The target was a bacterial PRC-barrel domain-containing protein.

Target sequence: MRFCEFQDKEVINACDCCKLGYVVDLIIDECSGCIEAVIVPKCGKFCGLFSDGSEYVIPFKCIKRIGPDIILVEIHEER

Starting antibody Fv, numbered sequentially along each chain: VH: EVQLVESGGGLVQPGGSLRLSCAASGFDLSKYLVDWVRQAPGKGLEWVADVFEKAKLQIYNQRFKGRFTLSVDRSKNTLYLQMNSLRAEDTAVYYCARDINPNIPAGYWGQGTLVTVSS VL: DIQMTQSPSSLSASVGDRVTITCKASQDVYDNLAWYQQKPGKAPKLLIYSADSLATGVPSRFSGSGSGTDFTLTISSLQPEDFATYYCQQDHGEQVTFGQGTKVEIK

Every structure and outcome here was computed, and none was confirmed by experiment.

## Candidate 1

Heavy-chain L57Y with light-chain E94Y was predicted to weaken binding. L57, in CDR-H2, had rested against target R65, I70 and L72, while the backbone of E94, in CDR-L3, had hydrogen-bonded to R65. With the tyrosines in place, the complex could not be modelled reliably, so neither could be singled out. The starting sequence remained the working design.

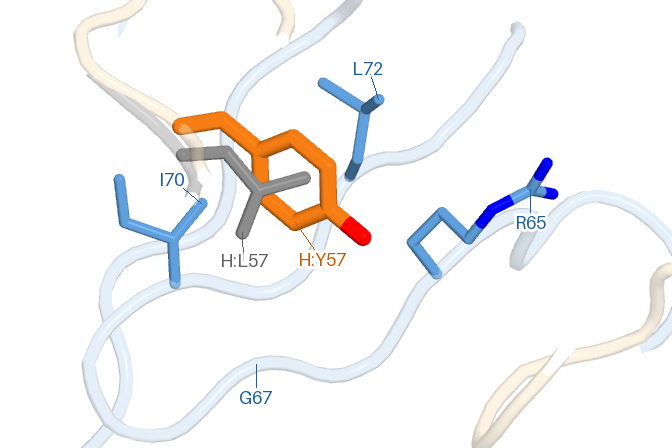
Heavy-chain L57Y is shown near target R65, I70 and L72, with the old side chain gray, the new one orange and target residues blue. These views use one predicted model apiece and draw its polar contacts as dashes; the text follows the consensus of the predictions, so the two can differ.

## Candidate 2

Heavy-chain L33Y/L57I was predicted to weaken binding sharply. L33, in CDR-H1, had lain against target K64 and R65, the latter also touched by L57. Again, no dependable arrangement emerged. A bulkier ring or a differently branched side chain may have disturbed the fit, and both were dropped.

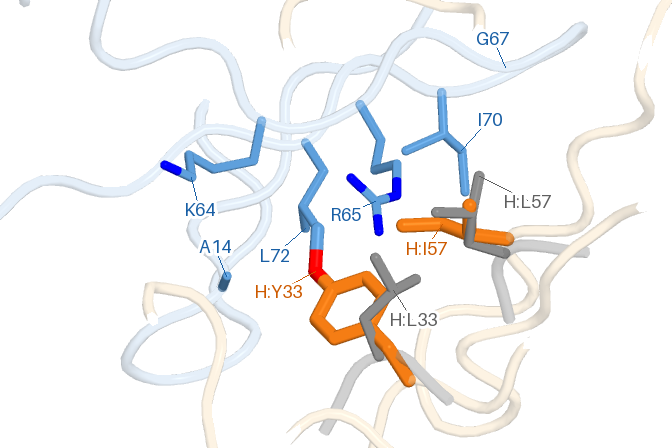
Heavy-chain L33Y/L57I is shown with target K64, R65, I70 and L72.

## Candidate 3

Heavy-chain A55V/N103S was predicted to strengthen binding greatly. In CDR-H2, alanine had reached only target I12, whereas valine also met C17 and I70, plausibly filling out a hydrophobic patch. In CDR-H3, serine kept the backbone hydrogen bond to target E74 and added another bond to it. Light-chain D31 lost its salt bridge to target K61, although light-chain Y30 and N32 picked up contacts there. The two substitutions entered the working design together.

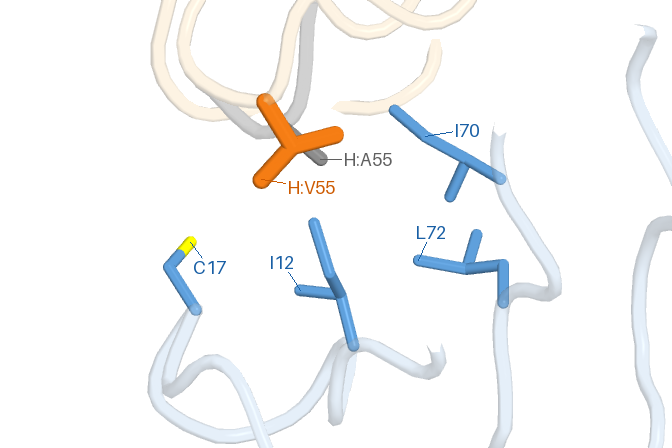
Heavy-chain A55V is shown with target I12, C17, I70 and L72.

## Candidate 4

Combining heavy-chain N101T with light-chain D91H/Q95S was predicted to strengthen binding. In CDR-L3, Q95 had made no lasting contact, but S95 hydrogen-bonded through its backbone to target R65. T101, in CDR-H3, came within grazing distance of target E74, and H91 stayed as marginal to K64 and R65 as the aspartate had been. Heavy-chain S103 also gained a hydrogen bond to K64. The smaller serine may have helped its loop settle, though its share was unknown. All three were carried forward.

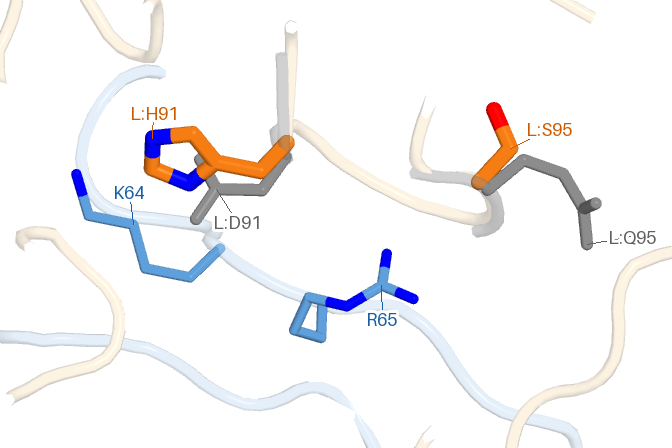
Light-chain D91H/Q95S is shown beside target K64 and R65.

## Candidate 5

For heavy-chain K54H/S103G, the prediction was weaker binding. Histidine touched target C17 just as lysine had. Glycine, however, gave up the serine's hydrogen bonds to target K64 and E74 and only brushed E74. Losing a hydroxyl between those charged residues was the likelier cause, and the working design stayed as it was.

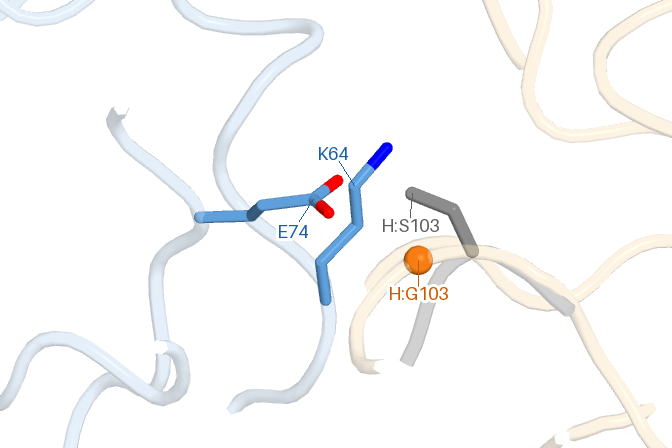
Heavy-chain S103G is shown with target K64 and E74.

## Candidate 6

Heavy-chain F52M/I59H, both in CDR-H2, was also predicted to weaken binding. Phenylalanine had spanned target A14, C17 and L72, of which methionine retained only L72. Isoleucine had sat against target R65 and G67, while histidine merely skimmed R65 and I66. Light-chain G93 lost its backbone hydrogen bond to R65 as well. A new salt bridge from heavy-chain D99 to R65 apparently did not compensate, and the pair was discarded.

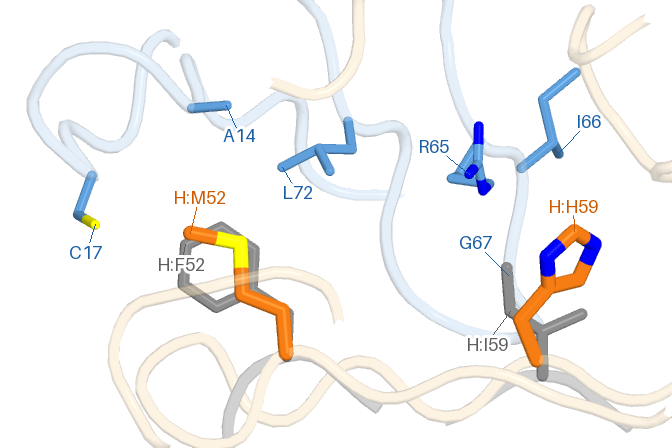
Heavy-chain F52M/I59H is shown with target A14, C17, R65, G67 and L72.

## Candidate 7

Heavy-chain G107A with light-chain H92K was predicted to strengthen binding. Position 107, in CDR-H3, had no steady contact before or after. In CDR-L3, H92 had touched target F60 and I63 and hydrogen-bonded to the I63 backbone. Lysine kept the F60 contact and bonded to the backbones of both residues, as suits a long, flexible donor reaching for carbonyl oxygens. That offered a plausible explanation, although an indirect effect of alanine remained possible. Both joined the working design.

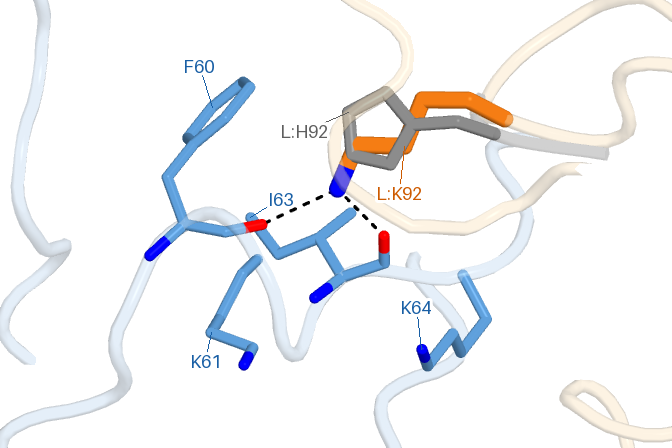
Light-chain H92K is shown with target F60, K61, I63 and K64.

## Candidate 8

With heavy-chain I59Q/S103T, binding was predicted to weaken. Threonine preserved the hydrogen bonds to target K64 and E74. Glutamine still touched target R65 and bonded to the I66 backbone, but left G67, and light-chain G93 again lost its bond to R65. This echoed the histidine candidate and suggested that position 59 suited a nonpolar residue. Neither substitution was kept.

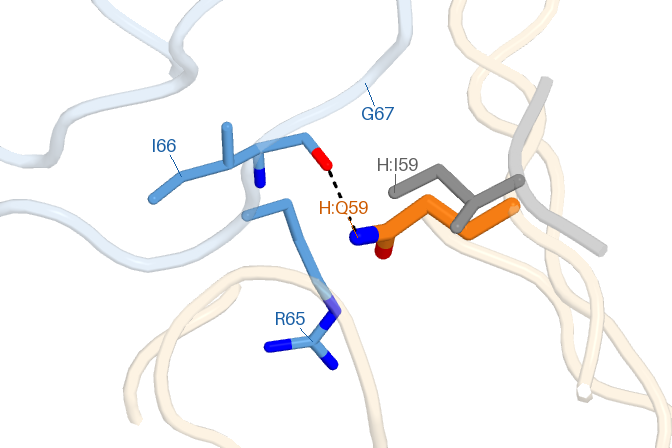
Heavy-chain I59Q is shown with target R65, I66 and G67.

## Candidate 9

Heavy-chain F52L with light-chain N32D left predicted binding about the same. Leucine held target L72 but let go of A14 and C17. In CDR-L1, aspartate turned a hydrogen bond with target K64 into a salt bridge. A loss and a gain may have cancelled, or both may have mattered little. The working design was unchanged.

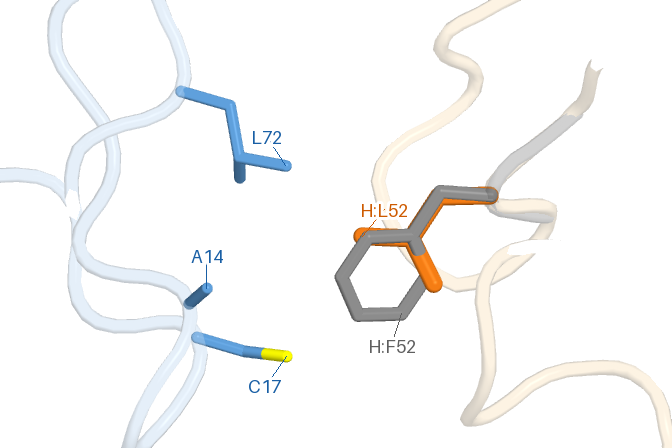
Heavy-chain F52L is shown with target A14, C17 and L72.

## Candidate 10

Heavy-chain I59W with light-chain K92M was predicted to weaken binding severely. The model gave no trustworthy complex from which to read new contacts. Tryptophan may have been too large for isoleucine's place by target R65 and G67, and methionine could not donate lysine's hydrogen bonds to the F60 and I63 backbones. Both were rejected.

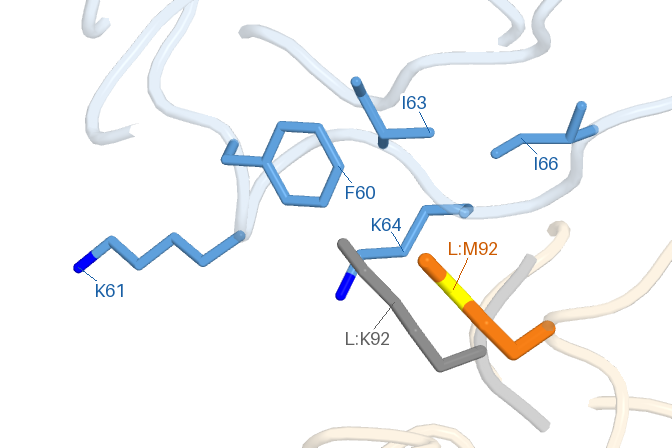
Light-chain K92M is shown with target F60, K61, I63 and K64.

## Candidate 11

Heavy-chain V55I together with light-chain K92H/S95E was predicted to weaken binding. Isoleucine met the same target residues as valine, I12, C17 and I70. Histidine kept the backbone bond to target I63 but lost hold of F60. Glutamate, despite its complementary charge, only grazed R65 and forfeited serine's backbone bond. The light-chain losses seemed the likelier explanation, and none of the three was retained.

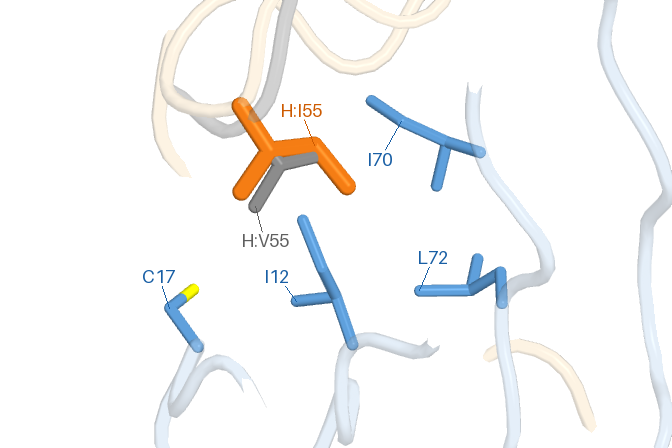
Heavy-chain V55I is shown with target I12, C17, I70 and L72.

## Candidate 12

Heavy-chain F52M/L57F with light-chain K92F made little difference to predicted binding. Methionine now touched only target A14, and F92 lay against F60 without lysine's hydrogen bonds. Meanwhile F57 extended leucine's coverage of target I70 and L72 to R65 and G67, perhaps offsetting those losses. Position 57 could therefore hold a ring in this setting, and neither F52 nor K92 was indispensable. The working design stood.

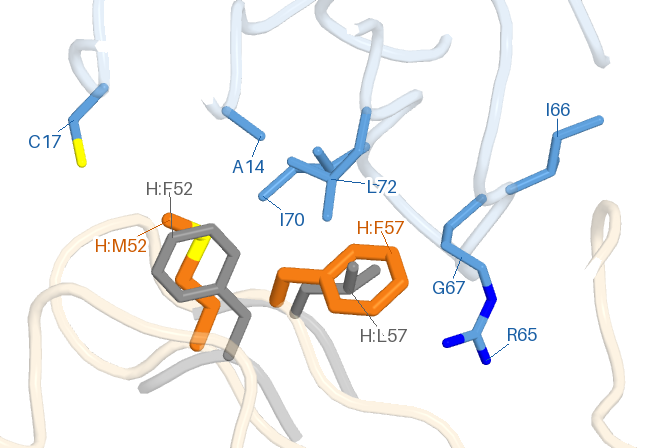
Heavy-chain F52M/L57F is shown with target A14, C17, R65, G67, I70 and L72.

## Candidate 13

Heavy-chain V55Y with light-chain V96D was predicted to weaken binding substantially. Tyrosine kept target I12 and C17 but lost I70, while heavy-chain F52 slipped from C17 and L57 from L72. The ring may have crowded its neighbours off the patch. Aspartate, in CDR-L3, hardly reached target R65, much like valine, though its charge could have carried a separate cost. The pair was set aside.

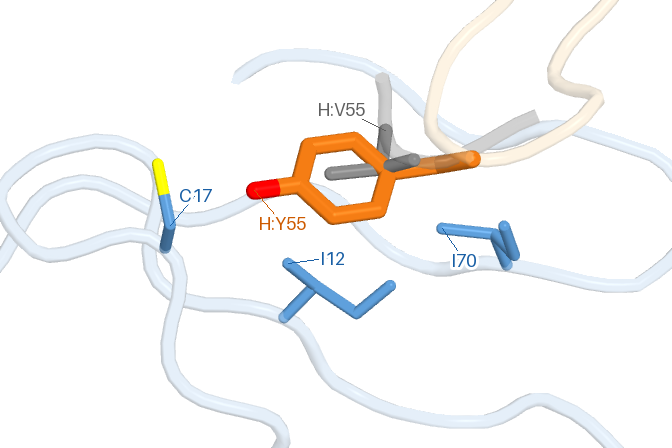
Heavy-chain V55Y is shown with target I12, C17 and I70.

## Candidate 14

Weaker binding was predicted for heavy-chain K54W/S103R. Tryptophan simply maintained the contact with target C17. Arginine leaned against target E74 and bonded to it through the backbone, but formed no salt bridge and lost serine's link to K64. A long, positive side chain may have fitted poorly beside that lysine. Neither substitution went forward.

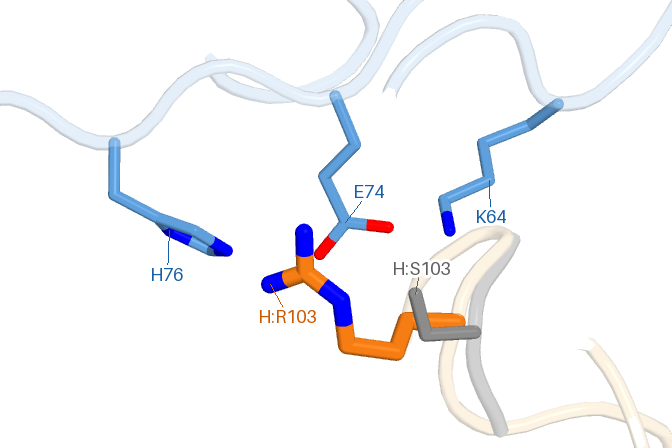
Heavy-chain S103R is shown with target K64, E74 and H76.

## Candidate 15

Heavy-chain T101E with light-chain S95N was predicted to weaken binding markedly. In the working design, T101 had come to hydrogen-bond with target E74. Glutamate made only faint contact with K64 and E74, perhaps repelled by the latter. Asparagine lost serine's backbone bond to target R65, although light-chain E94 gained one. Light-chain G93 also lost its backbone pairing with K64 and I66, and heavy-chain S103 its bond to K64. This wider loosening plausibly explained the decline, and both substitutions were dropped.

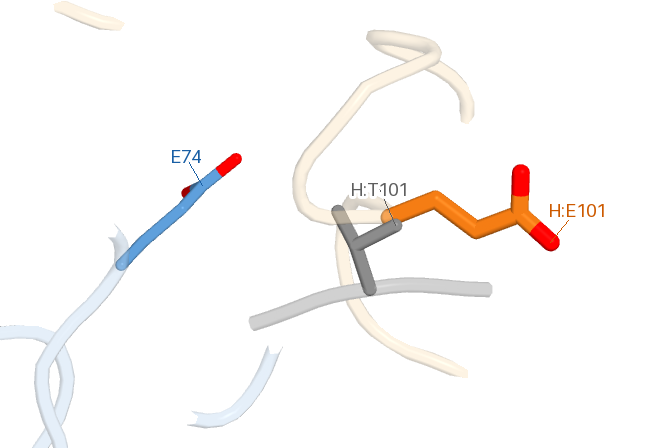
Heavy-chain T101E is shown beside target E74.

## What the predictions favored

The best design was candidate 7, carrying heavy-chain A55V/N101T/N103S/G107A and light-chain D91H/H92K/Q95S. Its interface was modelled with confidence, and it was predicted to bind far more strongly than the start.

Final sequence: VH: EVQLVESGGGLVQPGGSLRLSCAASGFDLSKYLVDWVRQAPGKGLEWVADVFEKVKLQIYNQRFKGRFTLSVDRSKNTLYLQMNSLRAEDTAVYYCARDITPSIPAAYWGQGTLVTVSS VL: DIQMTQSPSSLSASVGDRVTITCKASQDVYDNLAWYQQKPGKAPKLLIYSADSLATGVPSRFSGSGSGTDFTLTISSLQPEDFATYYCQQHKGESVTFGQGTKVEIK

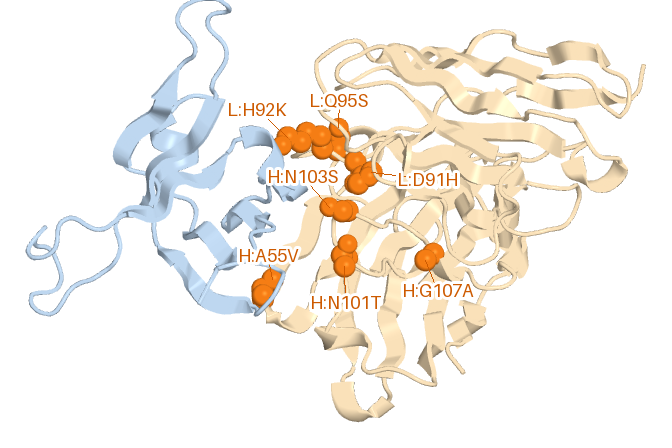
The whole final complex is shown with the target pale blue, the binder pale orange and the substituted side chains as orange spheres.

Because substitutions always came in groups, each preference remained an inference. On the target's hydrophobic patch of I12, A14, C17, I70 and L72, the predictions favored nonpolar heavy-chain side chains: a compact valine at 55, phenylalanine at 52 and leucine at 57, with some latitude at the last two. Isoleucine suited heavy-chain 59, against target R65 and G67.

Around target K64 and E74, they favored small hydroxyl-bearing residues, heavy-chain T101 and S103. Along the target's F60 to I66 stretch, they favored backbone hydrogen bonding, with light-chain G93 paired to K64 and I66, a serine at light-chain 95 and a long donor such as lysine at light-chain 92. Heavy-chain D50 supplied a salt bridge to R65 and light-chain Y30 covered F60 and K61, though neither was varied.

The predictions argued against tyrosine at heavy-chain 55, polar or very bulky residues at 59, glutamate at 101, glycine or arginine at 103, and larger side chains at light-chain 95. A complementary charge was no guarantee of stronger predicted binding, and the favored design relied largely on close nonpolar fit and well-placed hydrogen bonds.